# Exploring a nanobody interface on CMP-N-acetylneuraminic acid synthetase

The surface this nanobody covers is a patchwork of helices and loops, where charged side chains sit beside small hydrophobic spots and the tail of the chain runs along one side. It belongs to CMP-N-acetylneuraminic acid synthetase from Pseudomonadota.

The target sequence, which may be one domain of the enzyme: MHSDVIALIPARAGSKGLPGKNIRDLCGKPLYRHSVDAAIEAGISKIYISTDIEEIFSHSLPNGVSVVRRPLEFAQDTTTMAEVLLEFLDTTHRGGATVVLLQPTSPLRRPDHIQAGLRLFSTGDCSLVMSVCEANSGVLKWGQVAGDRFQTLSDPRFCFANRQYLPPVYRPNGALYVFDADTFRTNRDFSAASIKVVQMSKEESLDVDTLDDFGKCETAISQRLSQ

The starting nanobody, 122 residues long: EVQLQASGGGFVQPGGSLRLSCAASGSTSNFYLMGWFRQAPGKEREFVSAISLYSDDISYYADSVKGRFTISRDNSKNTVYLQMNSLRAEDTATYYCAPVSDYYPRPLYDYWGQGTQVTVSS

Predicted structure:
Amino acid sequence: MHSDVIALIPARAGSKGLPGKNIRDLCGKPLYRHSVDAAIEAGISKIYISTDIEEIFSHSLPNGVSVVRRPLEFAQDTTTMAEVLLEFLDTTHRGGATVVLLQPTSPLRRPDHIQAGLRLFSTGDCSLVMSVCEANSGVLKWGQVAGDRFQTLSDPRFCFANRQYLPPVYRPNGALYVFDADTFRTNRDFSAASIKVVQMSKEESLDVDTLDDFGKCETAISQRLSQ
Amino acid sequence: EVQLQASGGGFVQPGGSLRLSCAASGSTSNFYLMGWFRQAPGKEREFVSAISLYSDDISYYADSVKGRFTISRDNSKNTVYLQMNSLRAEDTATYYCAPVSDYYPRPLYDYWGQGTQVTVSS
Repeated sequence: MHSDVIALIPARAGSKGLPGKNIRDLCGKPLYRHSVDAAIEAGISKIYISTDIEEIFSHSLPNGVSVVRRPLEFAQDTTTMAEVLLEFLDTTHRGGATVVLLQPTSPLRRPDHIQAGLRLFSTGDCSLVMSVCEANSGVLKWGQVAGDRFQTLSDPRFCFANRQYLPPVYRPNGALYVFDADTFRTNRDFSAASIKVVQMSKEESLDVDTLDDFGKCETAISQRLSQ
Repeated sequence: EVQLQASGGGFVQPGGSLRLSCAASGSTSNFYLMGWFRQAPGKEREFVSAISLYSDDISYYADSVKGRFTISRDNSKNTVYLQMNSLRAEDTATYYCAPVSDYYPRPLYDYWGQGTQVTVSS
């Protein structure tokens, strides 16, 4: 028995770093389409774009892709990911589904990353699969300052360790989240326990915020298709 | 569903030229790239070139053909062309056209159609 699988691509009009970036052309198609097409190639048949961008409602889209209007109050700079997800799930009544969240600002995430996420989630021993990339282990040396005190984020011994003795660290890259819709509606965030990961390279993890990021993505796409 | 017909192959001497055609019929709304692959006897199929169906300035080439081959399209005929110049013996292969993945230098589907033979021989 399979849970129903849906993809969600949240694409809002406002962007502080680059206005209109979600519909800006990247290698011959709008930025958000790279996430839609990755979901299709990964074999997801039900795909939702949650958006306040009027232009997307007029785009020619493949079968199985639905454009859902996001209310303006949920499309603000201060709107959290959880608020976007809860609004979508409440508005569309998508209970009984596995949700694959695909942020359009991760255009280099590939279909095989999505497939790996679904496979890991289907083992049934995690509540979330998310994508990560390797980060600089130097963050293990960091801390917060409260008055004259240094409060370490991690084991204090790392503050004084040589780099070769620091363990590798990874960060969520925002490119892929796989979770149960009903569990998320109940918990209202991802703080619940068991997380499995799909690892992505730093190049694949690029998050598009500026024109320079677009240029890097164009180069990466050209290189992978020239092989 | 799209149907693809590759044509234009033949025999040519090294340094010569050929132009291949790939005519598409049916719906192309489900993909952005059309392109060419080739397979020589005893070798794995390899990517040759791809072109965007919707943007005039976007094409991709395998390193082995860059500068010698040019891909183009005529949307009024739903046809993609591969102009092959400065042909070499190692270009000898059966050439196939197919929709191309946006993420890998591979066909988007397991769907090939018939290929066209190119033979470069002195």

All structures and binding outcomes here are computed predictions, with no experiment behind them. Residues are numbered sequentially along each chain, without an antibody numbering scheme.

The nanobody makes contact through its three binding loops, CDR1, CDR2 and CDR3, and parts of its framework. Each trial makes one change to the current lead, the best design so far.

## Trial 1: S101K

Binder Ser101, in CDR3, hydrogen bonds to Glu41 on a target helix. For the S101K variant, we'd expect binding to be much weaker than the starting design's.

No reliable bound arrangement emerges. Lysine beside glutamate looks attractive, but a long side chain may not fit where little serine already reaches its partner.

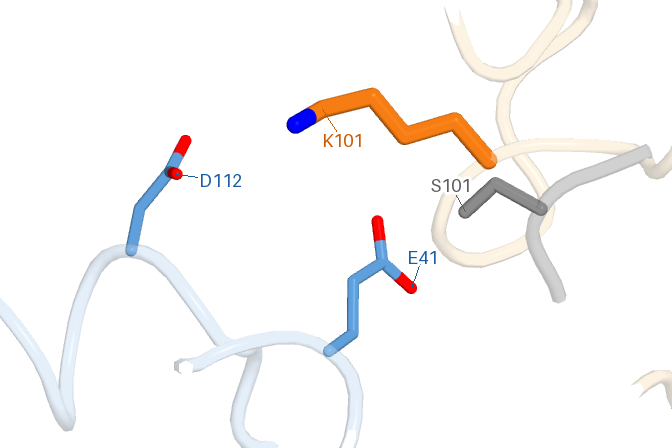
S101K near target Glu41 and Asp112, with the old side chain in gray, the new one in orange and target residues in blue. Throughout, dashed lines are the polar contacts of just the one model drawn; the description keeps to bonds found in a majority of the models.

## Trial 2: N30F

Binder Asn30, in CDR1, only grazes target Pro62 and Asn63. The predicted call on phenylalanine here is that it greatly reduces binding.

The variant cannot be placed with confidence, and such faint contacts do not explain why.

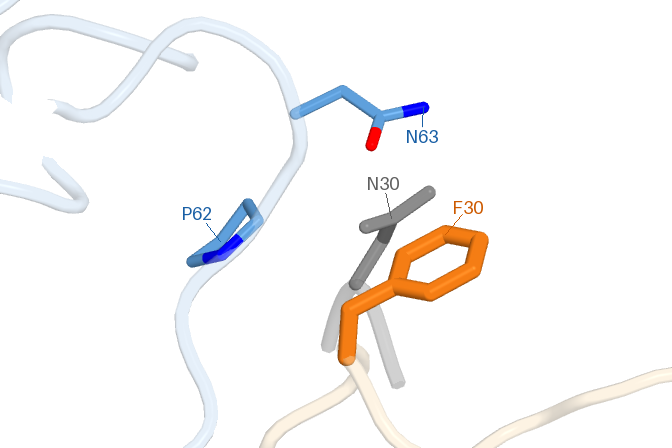
N30F laid onto the earlier design's pose, near target Pro62 and Asn63.

## Trial 3: D102V

Binder Asp102, in CDR3, forms a salt bridge with target Lys29 but sits near the like-charged Asp37. Its backbone hydrogen bonds to target Arg224. With D102V, predicted binding suffers badly.

The modelled complex becomes uncertain. A branched, greasy valine probably suits these charged surroundings poorly. The starting design remains the current lead.

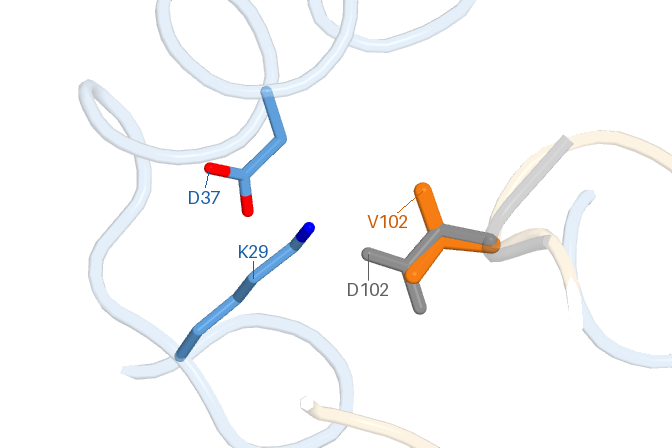
D102V overlaid on the earlier pose, with target Lys29 and Asp37.

## Trial 4: P105R

Binder Pro105, in CDR3, rests against Leu225 and Gln227 in the target's tail. With arginine in its place, predicted affinity goes sharply up.

Arg105 keeps both contacts and adds hydrogen bonds to the backbone of target Leu225 and Ser226. That likely drives the gain, since arginine offers hydrogen bond donors and proline has none.

Contacts shift elsewhere too. Binder Ile58 gains target Ser222, and binder Ser29 and Asn30 engage target Ser60 and Pro62, while framework residues Phe47 and Tyr61 lose contacts with the tail. P105R is carried forward in the current lead.

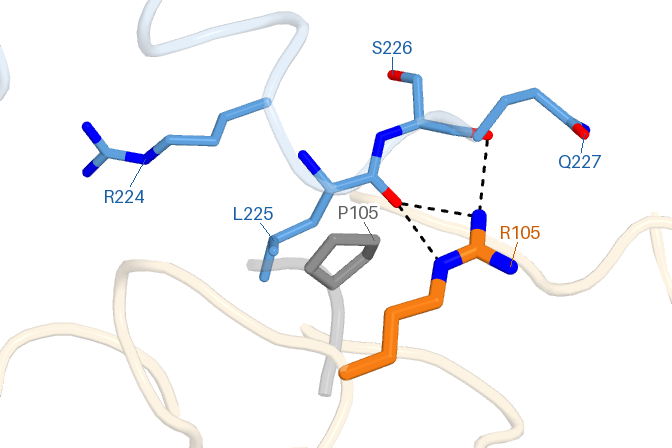
P105R beside target Arg224, Leu225, Ser226 and Gln227.

## Trial 5: L33I

Binder Leu33, in CDR1, just brushes target Leu225. For the L33I variant, we'd expect far weaker binding than the current lead's.

No dependable pose is found, which that light contact cannot account for. Isoleucine branches closer to the backbone and might disturb the nanobody's own packing.

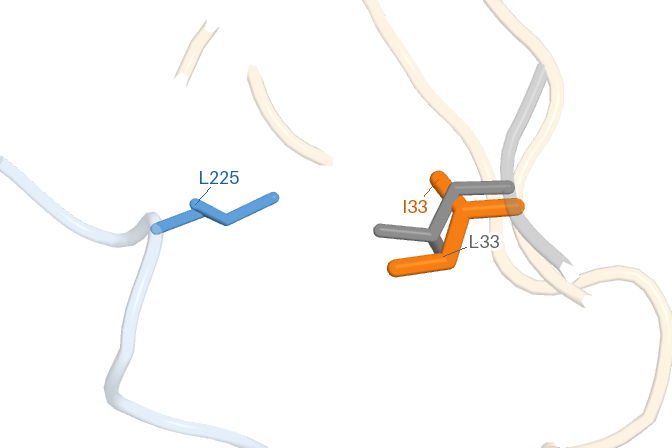
L33I next to target Leu225.

## Trial 6: R105L

Binder Arg105 lies against the target's tail and hydrogen bonds to its backbone. Swapping it for leucine is predicted to reduce binding severely.

The nanobody's placement is now unclear. Like proline, leucine has no side-chain donors, which supports the idea that the tail favors hydrogen bonding on top of packing.

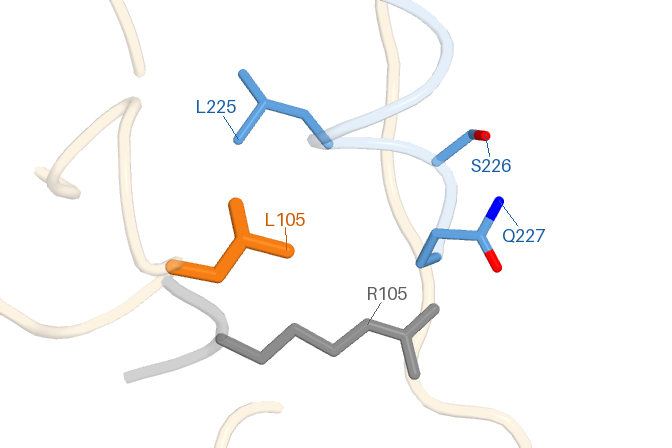
R105L with target Leu225, Ser226 and Gln227.

## Trial 7: Y54Q

Binder Tyr54, in CDR2, makes only glancing contact with target Gly28. When it becomes glutamine, modelled binding suffers heavily.

There is no trustworthy complex to inspect, and the original contact is too slight to explain the loss.

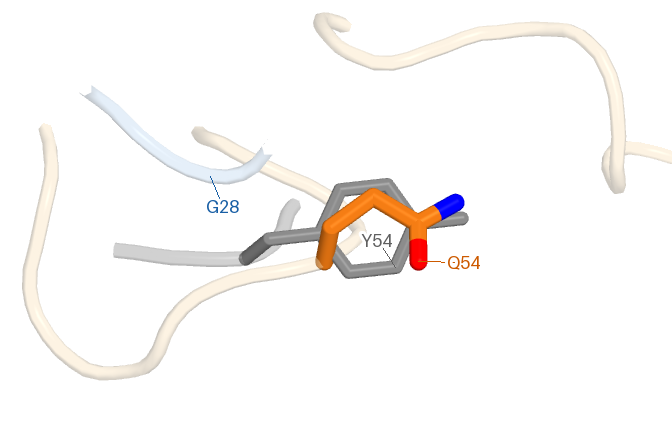
Y54Q beside target Gly28.

## Trial 8: Y103I

Binder Tyr103, in CDR3, nestles among target Ala38, Arg110, Pro111 and Arg224. Its hydroxyl bonds to the backbone of target His34, and its own backbone bonds to Arg110. With isoleucine, computed affinity goes steeply down.

No convincing pose remains. Isoleucine is hydrophobic but shorter and without a hydroxyl, so it probably neither fills the site nor anchors to His34.

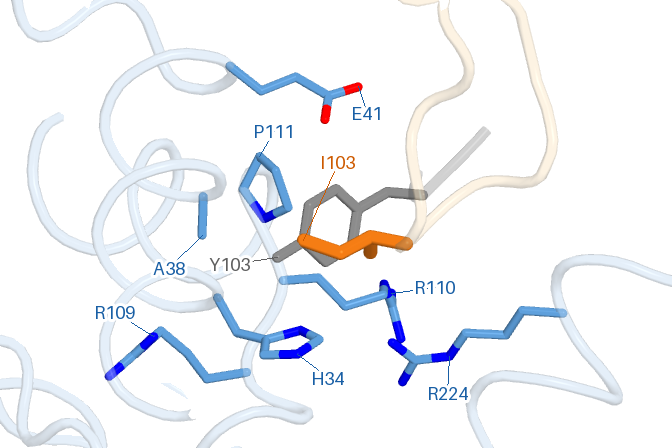
Y103I among target His34, Ala38, Arg110, Pro111 and Arg224.

## Trial 9: Y103M

Methionine offers a longer, flexible replacement for the same binder tyrosine, between target Ala38 and Pro111. For Y103M, we'd expect binding to be much weaker than the current lead's.

The bound arrangement is again uncertain. Flexibility apparently cannot substitute for a flat ring with a polar tip.

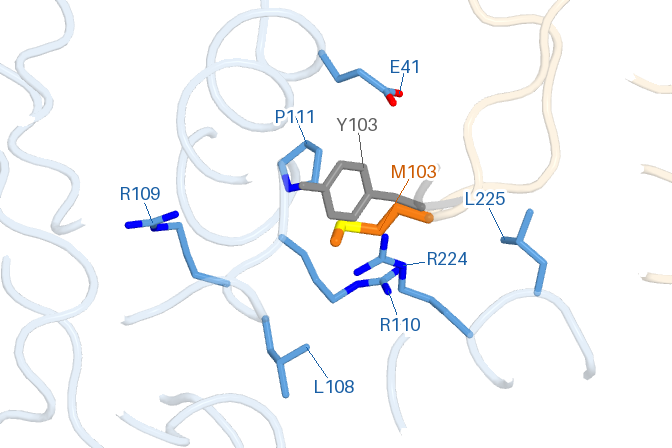
Y103M laid onto the earlier pose, near target Glu41, Arg110, Pro111 and Arg224.

## Trial 10: Y32K

Binder Tyr32, in CDR1, lies against target Gly28 and Lys29 and hydrogen bonds to Arg33. The predicted call on lysine is that it reduces binding.

Lys32 only skims target Cys27 and Ile221. Binder Ser29, Asn30 and Ile58 also lose their contacts with target Ser60, Pro62 and Cys27, respectively. Likely causes are the missing ring and a positive charge brought near target Lys29 and Arg33.

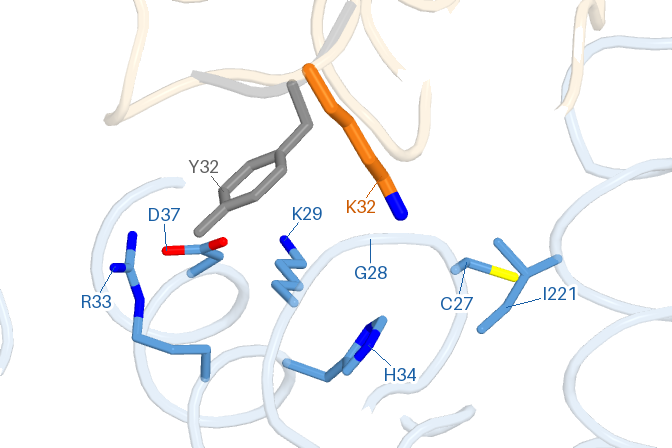
Y32K with target Cys27, Gly28, Lys29, Arg33 and Ile221.

## Trial 11: Y54L

This change puts hydrophobic leucine at binder Tyr54, which lightly touches target Gly28. With Y54L, predicted binding suffers greatly.

The variant has no well-defined pose. Since polar glutamine also fares badly, the ring may help shape CDR2, though the contacts cannot establish that.

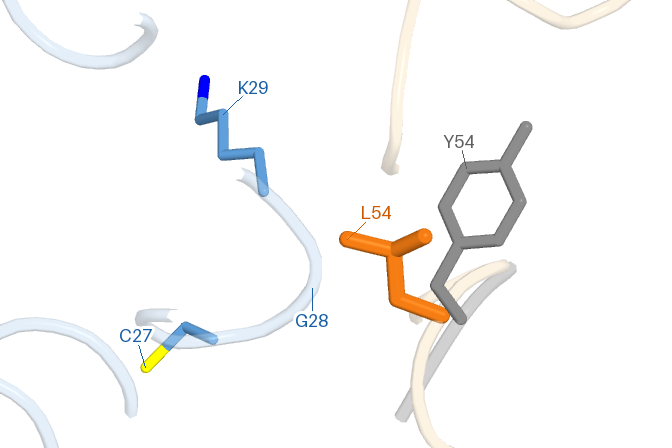
Y54L overlaid on the earlier pose, beside target Cys27, Gly28 and Lys29.

## Trial 12: Y103R

Arginine, long and able to donate hydrogen bonds, replaces the binder tyrosine that reaches target His34. Predicted affinity drops sharply.

The complex cannot be modelled reliably. Target Arg110 and Arg224 line this site and may repel another positive charge.

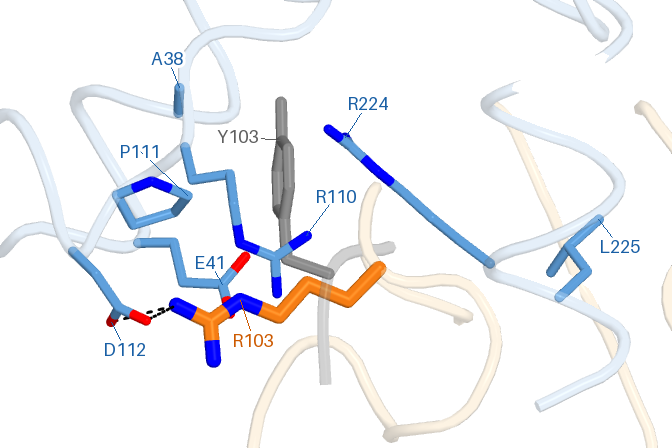
Y103R among target Ala38, Glu41, Arg110, Pro111 and Arg224.

## Trial 13: Y103P

Proline alters both side chain and backbone at binder Tyr103, and both touch target Arg110. For Y103P, we'd expect far weaker binding than the current lead's.

No credible pose results. Proline gives up the aromatic ring and hydroxyl, and may also bend CDR3 out of shape.

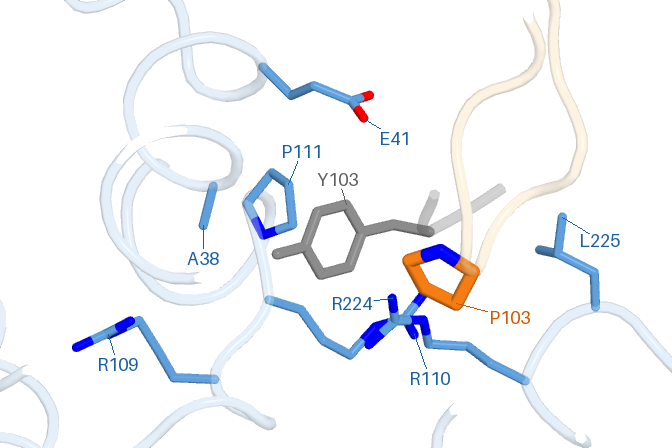
Y103P laid onto the earlier pose, with target Ala38, Arg110, Pro111 and Arg224.

## Trial 14: I58V

Binder Ile58, in CDR2, spans target Cys27 and Ser222. Valine, one carbon smaller, is predicted to reduce binding by a wide margin.

Val58 keeps Ser222 but loses Cys27. Binder Tyr60 also loses its hydrogen bond to the backbone of target Ile221, and binder Asp102 and Leu108 lose contacts with target Glu41. Isoleucine's extra reach may help seat the whole nanobody. The current lead still carries only P105R.

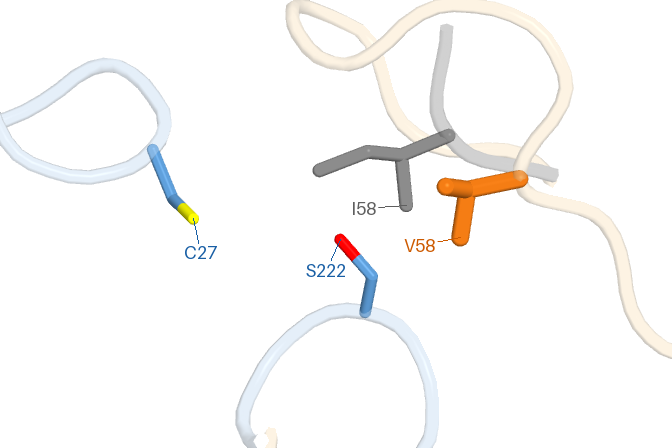
I58V with target Cys27 and Ser222.

## Trial 15: D102N

Binder Asp102 pairs with target Lys29, sits near Asp37, and in the current lead bonds through its backbone to Glu41 and Arg224. Asparagine keeps its shape but removes the charge. With D102N, predicted binding improves.

Asn102 gives up the salt bridge, retains both backbone bonds and adds a side-chain hydrogen bond to target Glu41. Binder Tyr32 also trades target Gly28 and Arg33 for Cys27.

Relief from repulsion near Asp37, together with the new bond, plausibly outweighs the lost salt bridge. Valine removes the charge too, so polarity and shape seem to matter as well. D102N is carried forward.

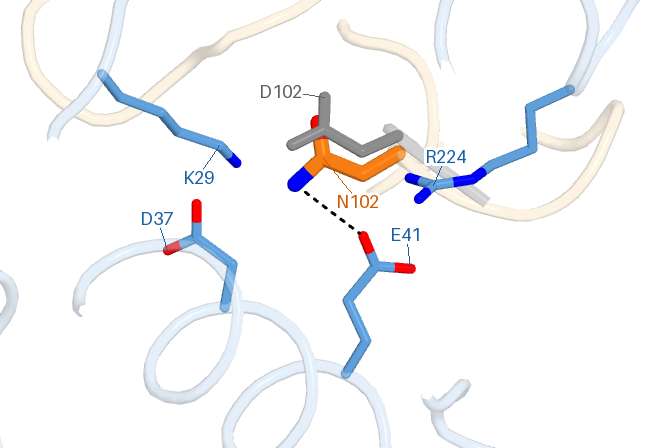
D102N with target Lys29, Asp37, Glu41 and Arg224.

## The design with P105R and D102N

The best design overall combines P105R and D102N. Its interface is modelled with confidence, and its predicted binding is far better than the starting nanobody's.

Its sequence: EVQLQASGGGFVQPGGSLRLSCAASGSTSNFYLMGWFRQAPGKEREFVSAISLYSDDISYYADSVKGRFTISRDNSKNTVYLQMNSLRAEDTATYYCAPVSNYYRRPLYDYWGQGTQVTVSS

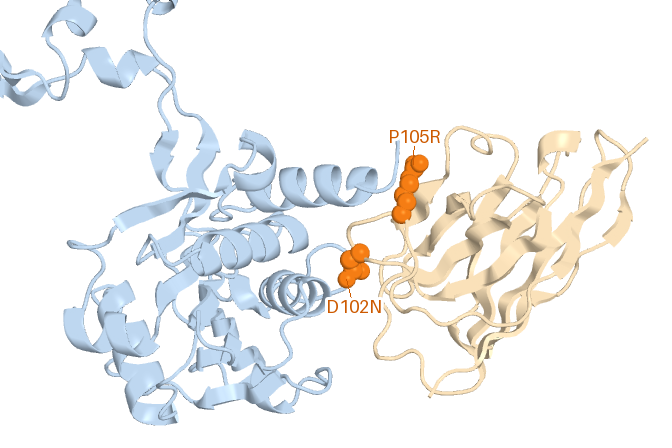
The whole final complex, with the target in pale blue, the binder in pale orange and the P105R and D102N side chains as orange spheres.

## What this target wants from a binder

The predictions favor an interface centered on CDR3. Binder Tyr103 supplies a ring between target helix and loop residues, plus a hydroxyl that reaches the backbone of His34. Beside it, compact, neutral, polar side chains at binder positions 101 and 102 suit target Glu41. At position 105, the preference is for arginine, which can both lie along the target's tail and bond to its backbone.

Around that center, the modelled interface favors aromatic Tyr32 and full-length Ile58 against the target loop containing Cys27. Binder Tyr104 engages target Pro111 and Asp112, and framework Tyr60 engages the stretch from Ile221 to Leu225, though no trial tests either.

The predictions discourage replacing binder Tyr103, shortening Ile58, placing lysine at 32 or 101, or putting a purely hydrophobic side chain at 102 or 105. They also favor keeping Asn30, Leu33 and Tyr54: a residue that seems to touch the target only lightly can still be costly to change.